# Replacements in a minibinder against a surface-adhesin E family protein

The target is a surface-adhesin E family protein from Sphingomonadaceae, possibly just one domain of it. The binder was a 64-residue minibinder with strands and a helix.

Target sequence: MIKVIRKPLTSIVLTASLLVAGPSCAKTKAAAPDWYLVDEIIEDKAPDYRSDIFFADKASIKQEDGYTAVSISQIIMTQDEETSESKVRDLRSRILIDCNEHVYAATEVAEYSKDNKLVTSQSMSLESTEWILPFANSGYVNVFRFACEPDITFGTQKFPGHIQPLTSVMAYLNADWRN

Starting binder: MELILELVGKDKDGIIYLDLLLSPDDEVYANLYYEDEEDPEANIEKVSRKEAHKRVRYHLKNFR

A model of the two together, with the target as the first chain:
């Protein structure tokens, strides 16, 4: 019984598979995400050809110190006017919402490439982040409705909410997203 | 076929779904149906990716 103890590298790396445990039948794990598409905002005029697609994770909604927390994915698609080069970025964040004042503050932000690879991430304390009042025509208005109004009525995805938003978007936007 | 996106909405006639599906051949299909339809797969229609995107945008704008 004296052997076996020192296998640290393998055990560390293999526990990361829990993080990567895609939807491929990890049904006995902790609560799966429940993603809903809540808005799409399009700017289709030169020089700023841009589309923002907003998803919110219903399973992530919880109350924290009088605020409502929710995880979101904002998929940003742009096209360079001169080169016609298209870029896709997935901005994944955790926000706190003050449902009475209609403001939010981000506590975690991570950017992913179209290949679902982490580009950068940042965590912020409430002391170091700002509370933001979104513009009336931003996708955050519908995120507020989604998170603050528990009776889900519409503009929501029902199934399959476990599929990561970037995967869904890239599947149907495989070609040029502007058309 | 694999379901890749399902939007839920409502109009005056009830709850309505838009499903996007992907075939093994990388072809996109759309299905628009009311919740009370008995065979939701009956009207699956092949669409281009451009048309799929237009239907998603339409659904978000017109069914709340």

The target's site included a strand (L37 to I42), a loop region (T153 to I163), and a helix with the loop after it (S168 to N179). All structures here were predicted, and every effect came from comparing computed interfaces, with nothing measured. Each mutant was built on the running best and compared with it.

## E6->Q/K10->F

On the binder's first strand, E6 lay against target F159 and K10 against target F154. Following the two replacements, the complex showed essentially unchanged predicted binding, so the starting design stayed the running best.

Q6 now met target K158 and F10 met target T153, while binder L3 lost target F159 and binder H53 lost target Y172. Apparently neither original charge was essential.

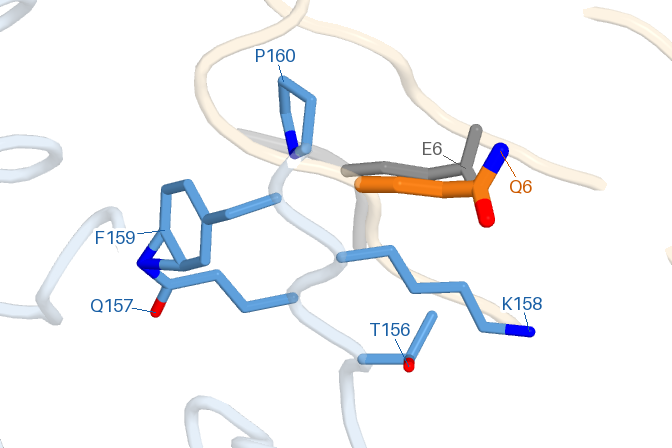
Binder E6->Q beside target Q157, K158 and F159, with the old side chain gray, the new one orange and target residues blue. The close-ups each come from a single predicted structure, whose polar contacts are dashed; the text goes by what most predictions agree on, which may be fewer bonds.

## R49->S/F63->M/R64->L

R49, in the binder's helix, hydrogen-bonded to the backbone of target A171 and leaned on target Y172 and N174. At the binder's C-terminus, F63 and R64 only grazed target F154. With these replacements, predicted affinity fell, and the mutant was dropped.

No reliable complex emerged. Serine is probably too short to make the arginine's hydrogen bond, though the other two replacements could share the blame.

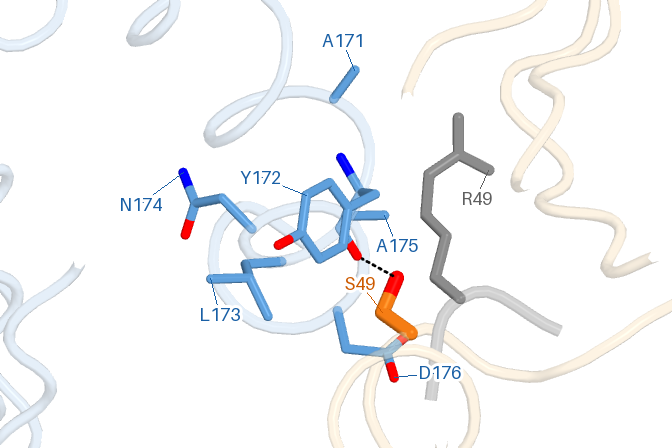
Binder R49->S near target A171, Y172 and N174.

## L7->I/L22->V/V28->A

Binder L7 rested on target L37, while binder L22 and V28, on the second and third strands, brushed target A171. This combination was expected to lower affinity and was not kept.

The binder's position became uncertain. Shrinking two hydrophobic side chains near target A171 may have loosened the local packing, but no single cause could be identified.

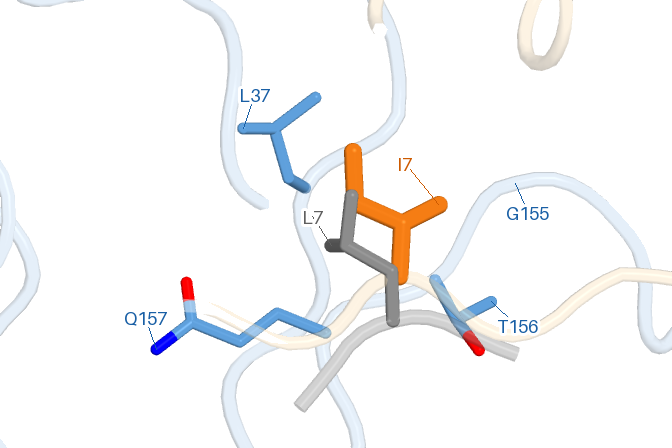
Binder L7->I with target L37, T156 and Q157.

## G9->A/N62->L/F63->N

Binder G9, on the first strand, and N62, in the helix, had no consistent target contact, and binder F63 just reached target F154. The set was a predicted gain for binding and became the running best.

N63 sat more fully against target F154, while A9 and L62 stayed off the interface. Binder L3 lost target F159 and binder H53 lost target Y172, so the contacts hardly explained the gain. Alanine is less flexible than glycine and leucine suits a helix better than asparagine, so a steadier binder was one possible reason.

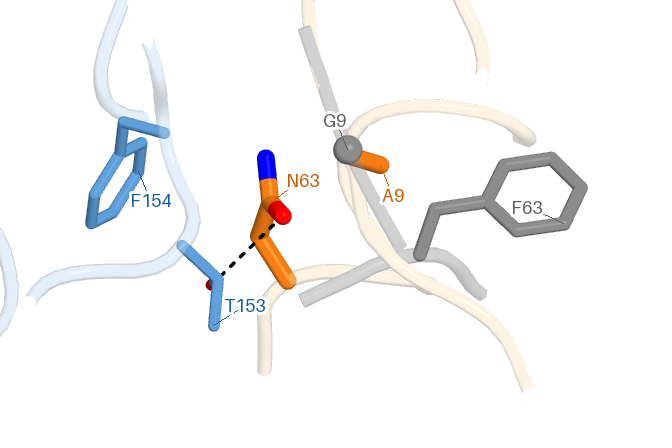
Binder F63->N and G9->A near target T153 and F154, with the old binder laid onto the new pose.

## L5->R/L20->E/L60->M

Binder L5 nestled among target L37, F159 and Y172. Binder L20 also touched target Y172, and L60, in the binder's helix, covered target L37 and D39. Under these replacements, modelled binding was much worse, and they were discarded.

The mutant had no dependable docking arrangement. Two leucines facing a hydrophobic patch had become charged, and the cost of stripping water from those charges probably mattered more than the mild change to methionine.

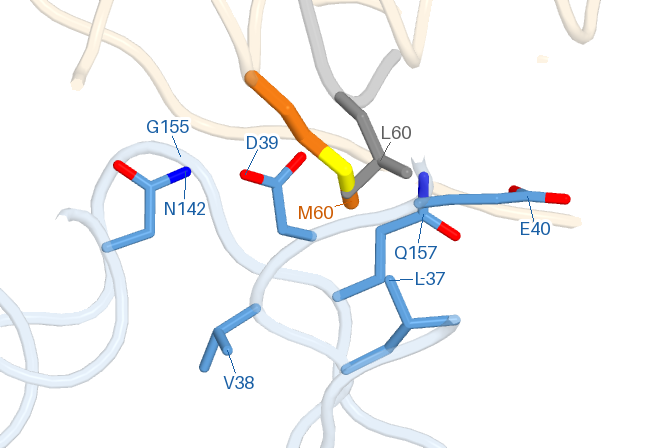
Binder L60->M beside target L37, D39 and E40.

## I4->K/L22->E/N63->F

Binder I4 made a backbone hydrogen bond to target S168 and lay against target A171 and Y172. Binder L22 skimmed target A171, and binder N63 contacted target F154. The replacements likely made this a far looser binder than the running best, which was retained.

The prediction could not place it with any certainty. F63 had been tolerated in the starting design, so suspicion fell mainly on the charges introduced at the hydrophobic positions beside target A171.

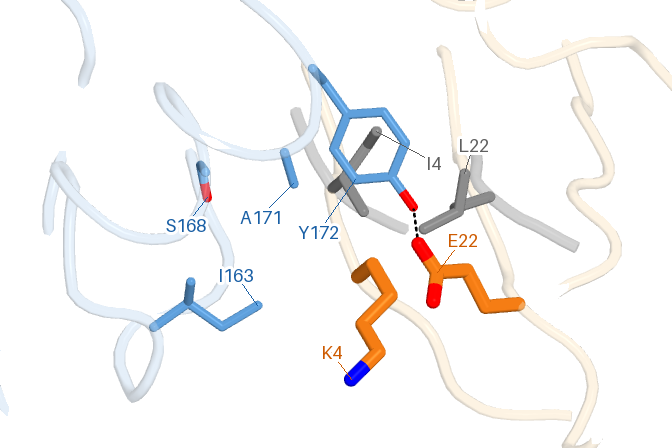
Binder I4->K and L22->E around target S168, A171 and Y172.

## E6->Q/D26->N/L62->N

Binder E6 now made only glancing contact with target K158. D26, on the binder's third strand, and L62, in its helix, had no regular target partner. Following the replacements, the complex showed impaired predicted binding, and the running best stood.

Q6 lay against target F159, N26 and N62 stayed clear of the target, and binder L60 lost target D39. Since Q6 had appeared in a neutral mutant, giving up the helix-friendly L62 was a plausible cause, though it was not tested alone.

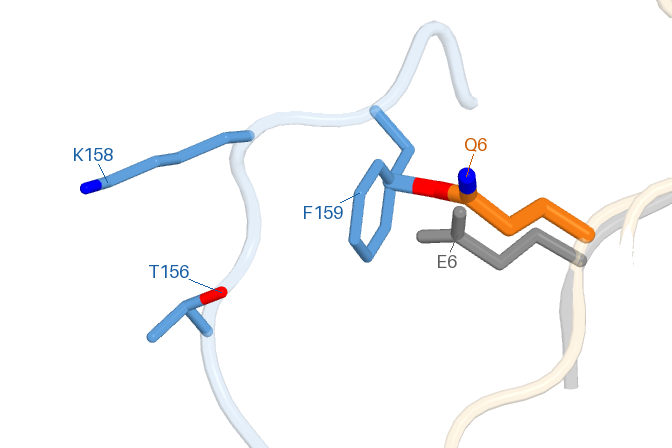
Binder E6->Q with target T156, K158 and F159.

## E6->R/R49->K/R64->K

Binder E6 grazed target K158, and binder R49 hydrogen-bonded to the target A171 backbone while touching target Y172. Binder R64 by now formed a salt bridge with target D39. With these replacements, computed affinity fell, so none was carried forward.

Both lysines reproduced the arginines' interactions, and residue 6 gained a backbone-to-backbone hydrogen bond with target K158. However, binder V56 lost target Y172. That loss, or the positive R6 beside target K158, may have outweighed the new bond.

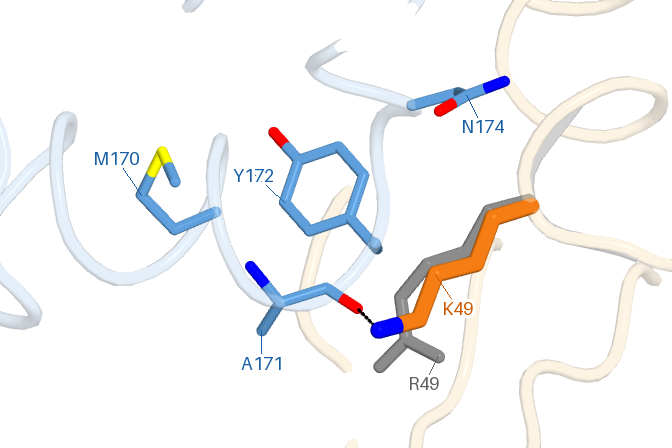
Binder R49->K near target A171 and Y172, with the old binder laid onto the new pose.

## L5->F/L7->Y/R49->P

Binder L5 and L7 both pressed against target L37, with L5 also reaching target F159 and Y172. Binder R49 supplied the hydrogen bond to target A171. The replacements were expected to lower affinity sharply and were rejected.

No trustworthy complex was obtained. Two aromatic rings may have crowded a space that fitted leucines, while proline cannot donate a hydrogen bond and tends to distort helices.

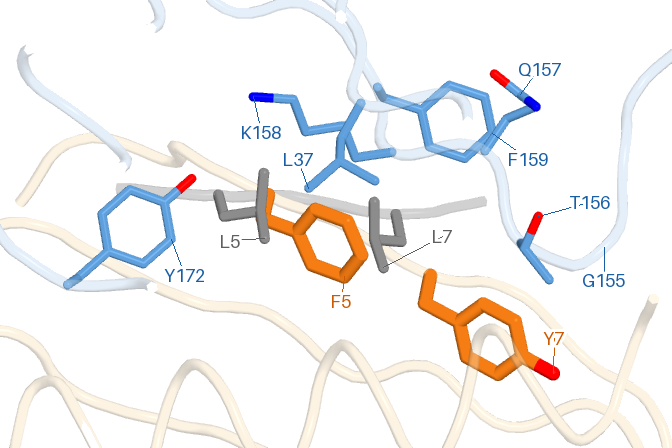
Binder L5->F and L7->Y among target L37, F159 and Y172.

## V8->T/L20->H/K50->R

Binder V8 touched target T156, binder L20 met target Y172, and K50, in the binder's helix, only just reached target N179. This set was a large predicted loss for binding, leaving the running best in place.

The binder found no well-defined position. Both mutants that made binder position 20 polar fared very poorly, suggesting that target Y172 preferred a hydrophobic neighbour there, although each carried other replacements too.

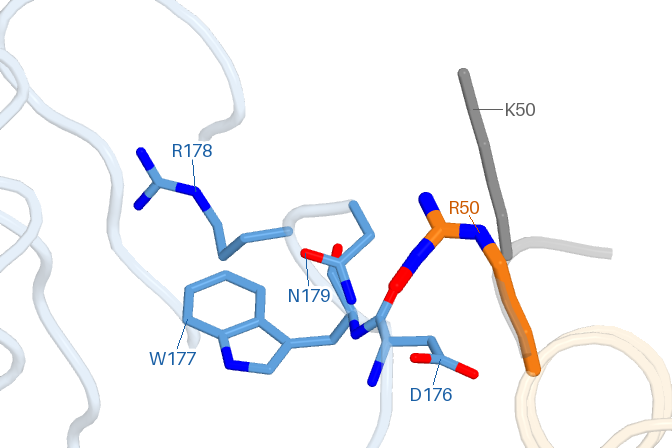
Binder K50->R near target W177, R178 and N179.

## E6->S/E38->P

Binder E6 lightly touched target K158, and E38, in a binder loop, had no lasting target contact. Under this pair, predicted binding was much better, and the mutant became the running best.

S6 only brushed target Q157, F159 and I163, and P38 stayed away from the target. The new contacts were mostly elsewhere: binder L3 regained target F159, and binder Y17 and Y33 closed in on target K158. A small residue at position 6 may have let the target loop settle against the binder's sheet, while proline may have stiffened the binder loop. Their contributions were not separated.

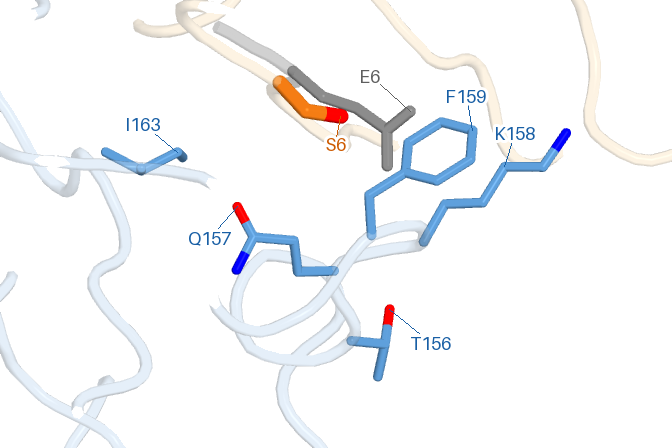
Binder E6->S beside target Q157, K158, F159 and I163.

## S6->N/L7->V/R57->F

Binder S6 skimmed target Q157, F159 and I163, binder L7 rested on target L37, and R57, in the binder's helix, touched target I42. The replacements likely gave a looser binder than the running best and were dropped.

N6 met target F159, F57 covered target E40 and I42, and binder K61 gained a salt bridge with target D39 and a hydrogen bond to the target E40 backbone. V7, however, scarcely reached target L37. The added contacts perhaps could not make up for that thinner hydrophobic packing or for the larger residue at position 6.

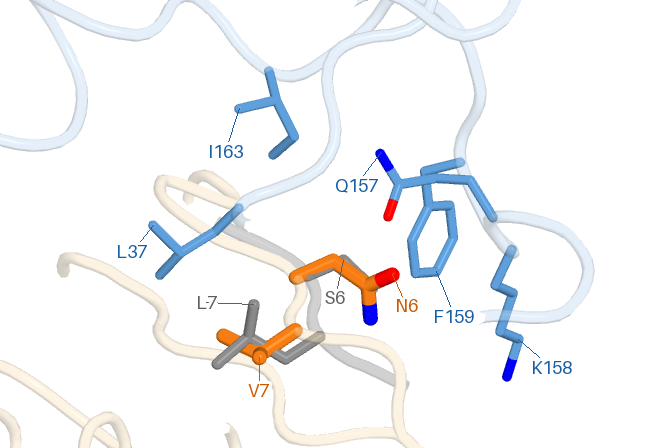
Binder S6->N and L7->V with target L37, Q157 and F159.

## S6->N/V56->E

Binder S6 had its light contacts with the target loop, and V56, in the binder's helix, lay against target Y172. Following this pair, the complex showed severely impaired predicted binding, and the running best was kept.

The docking became unreliable. The previous mutant had still docked with N6, making E56 the likelier culprit. It would have put a negative charge into the hydrophobic patch, close to the acidic target E40.

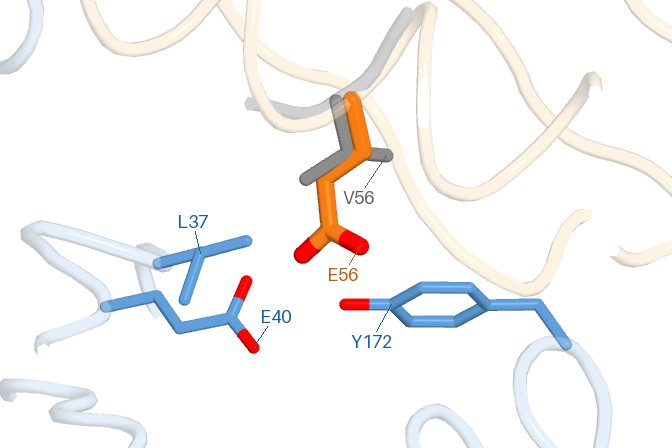
Binder V56->E near target L37, E40 and Y172, with the mutant laid onto the earlier design's pose.

## D19->F/H53->Y/L60->I

D19, on the binder's second strand, touched target F159, and binder L60 spanned target L37, D39 and E40. Binder H53 fitted among target E40, L173 and W177, hydrogen-bonding to E40 and to the W177 backbone. With these replacements, modelled affinity fell steeply, and the mutant was set aside.

No convincing complex was predicted. Histidine can hydrogen-bond through both ring nitrogens, and the longer tyrosine probably could not reproduce that geometry. F19 and I60 may also have contributed.

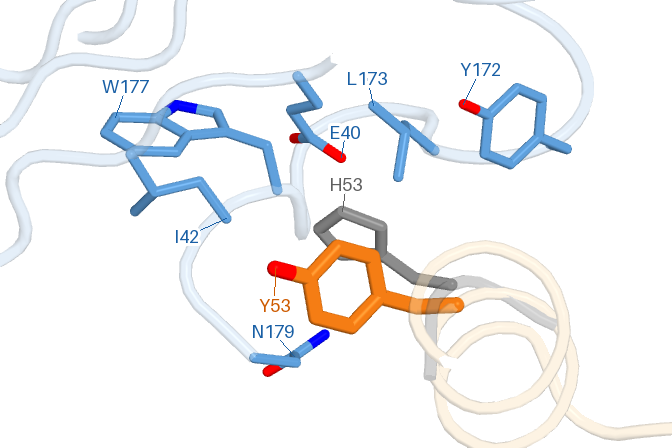
Binder H53->Y among target E40, L173 and W177, with the mutant laid onto the earlier design's pose.

## L3->V/L7->I/R55->F

Binder L3 touched target F159 and H162, binder L7 sat against target L37, and R55, in the binder's helix, had no stable target contact. The set was expected to raise affinity and became the running best.

V3 kept target F159, I7 kept target L37, and F55 stayed off the interface. Binder E2 and I4 picked up target I163 and binder R49 gained target L173, while binder I4 lost target Y172. Valine and isoleucine favor strands and may have firmed up the binder's first strand. I7's presence here also suggested that L22->V/V28->A had caused the earlier loss.

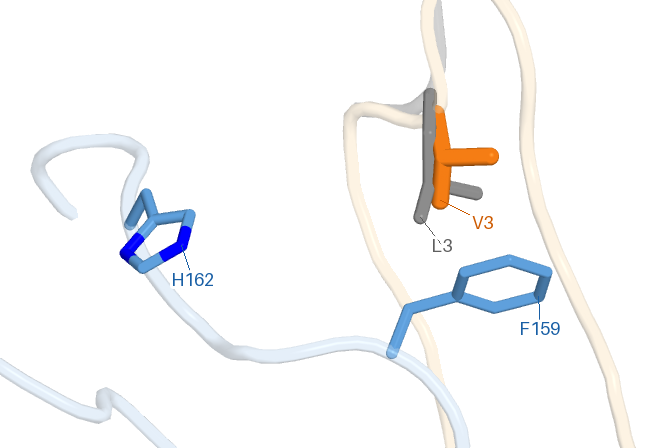
Binder L3->V beside target F159 and H162.

## The final design

That last mutant was the best overall, predicted with a confident interface to bind far better than the start. It carried L3->V/E6->S/L7->I/G9->A/E38->P/R55->F/N62->L/F63->N.

Final binder: MEVILSIVAKDKDGIIYLDLLLSPDDEVYANLYYEDEPDPEANIEKVSRKEAHKFVRYHLKLNR

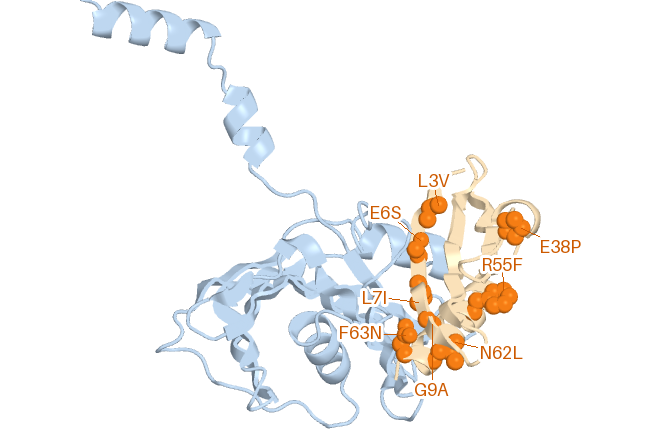
The final complex, with the target pale blue, the binder pale orange and side chains that differ from the start as orange spheres.

## What this target wants from a binder

Replacements always came in groups, so these preferences are inferences. The predictions favored a hydrophobic centre, with binder L5, I7, L20, V56 and L60 covering target L37 and Y172, and binder I4 against target I163 and A171. Medium-sized aliphatic side chains suited these positions. At the target's K158 and F159 loop, the favored arrangement was a small residue at binder position 6, with binder V3, Y17, D19 and Y33 making the main contacts.

Around that centre, the predictions favored specific polar partners: binder R49 for the target A171 backbone, binder H53 for target E40 and W177, and binder R64 for target D39. Replacements that could plausibly steady the binder's fold also appeared in each improved mutant.

They disfavored charged or polar residues at binder positions 4, 5, 20 and 56, aromatic rings at 5 and 7, valine at 7, and loss of the hydrogen-bonding side chains at 49 and 53. Extra polar contacts at the rim did not by themselves bring better predicted binding.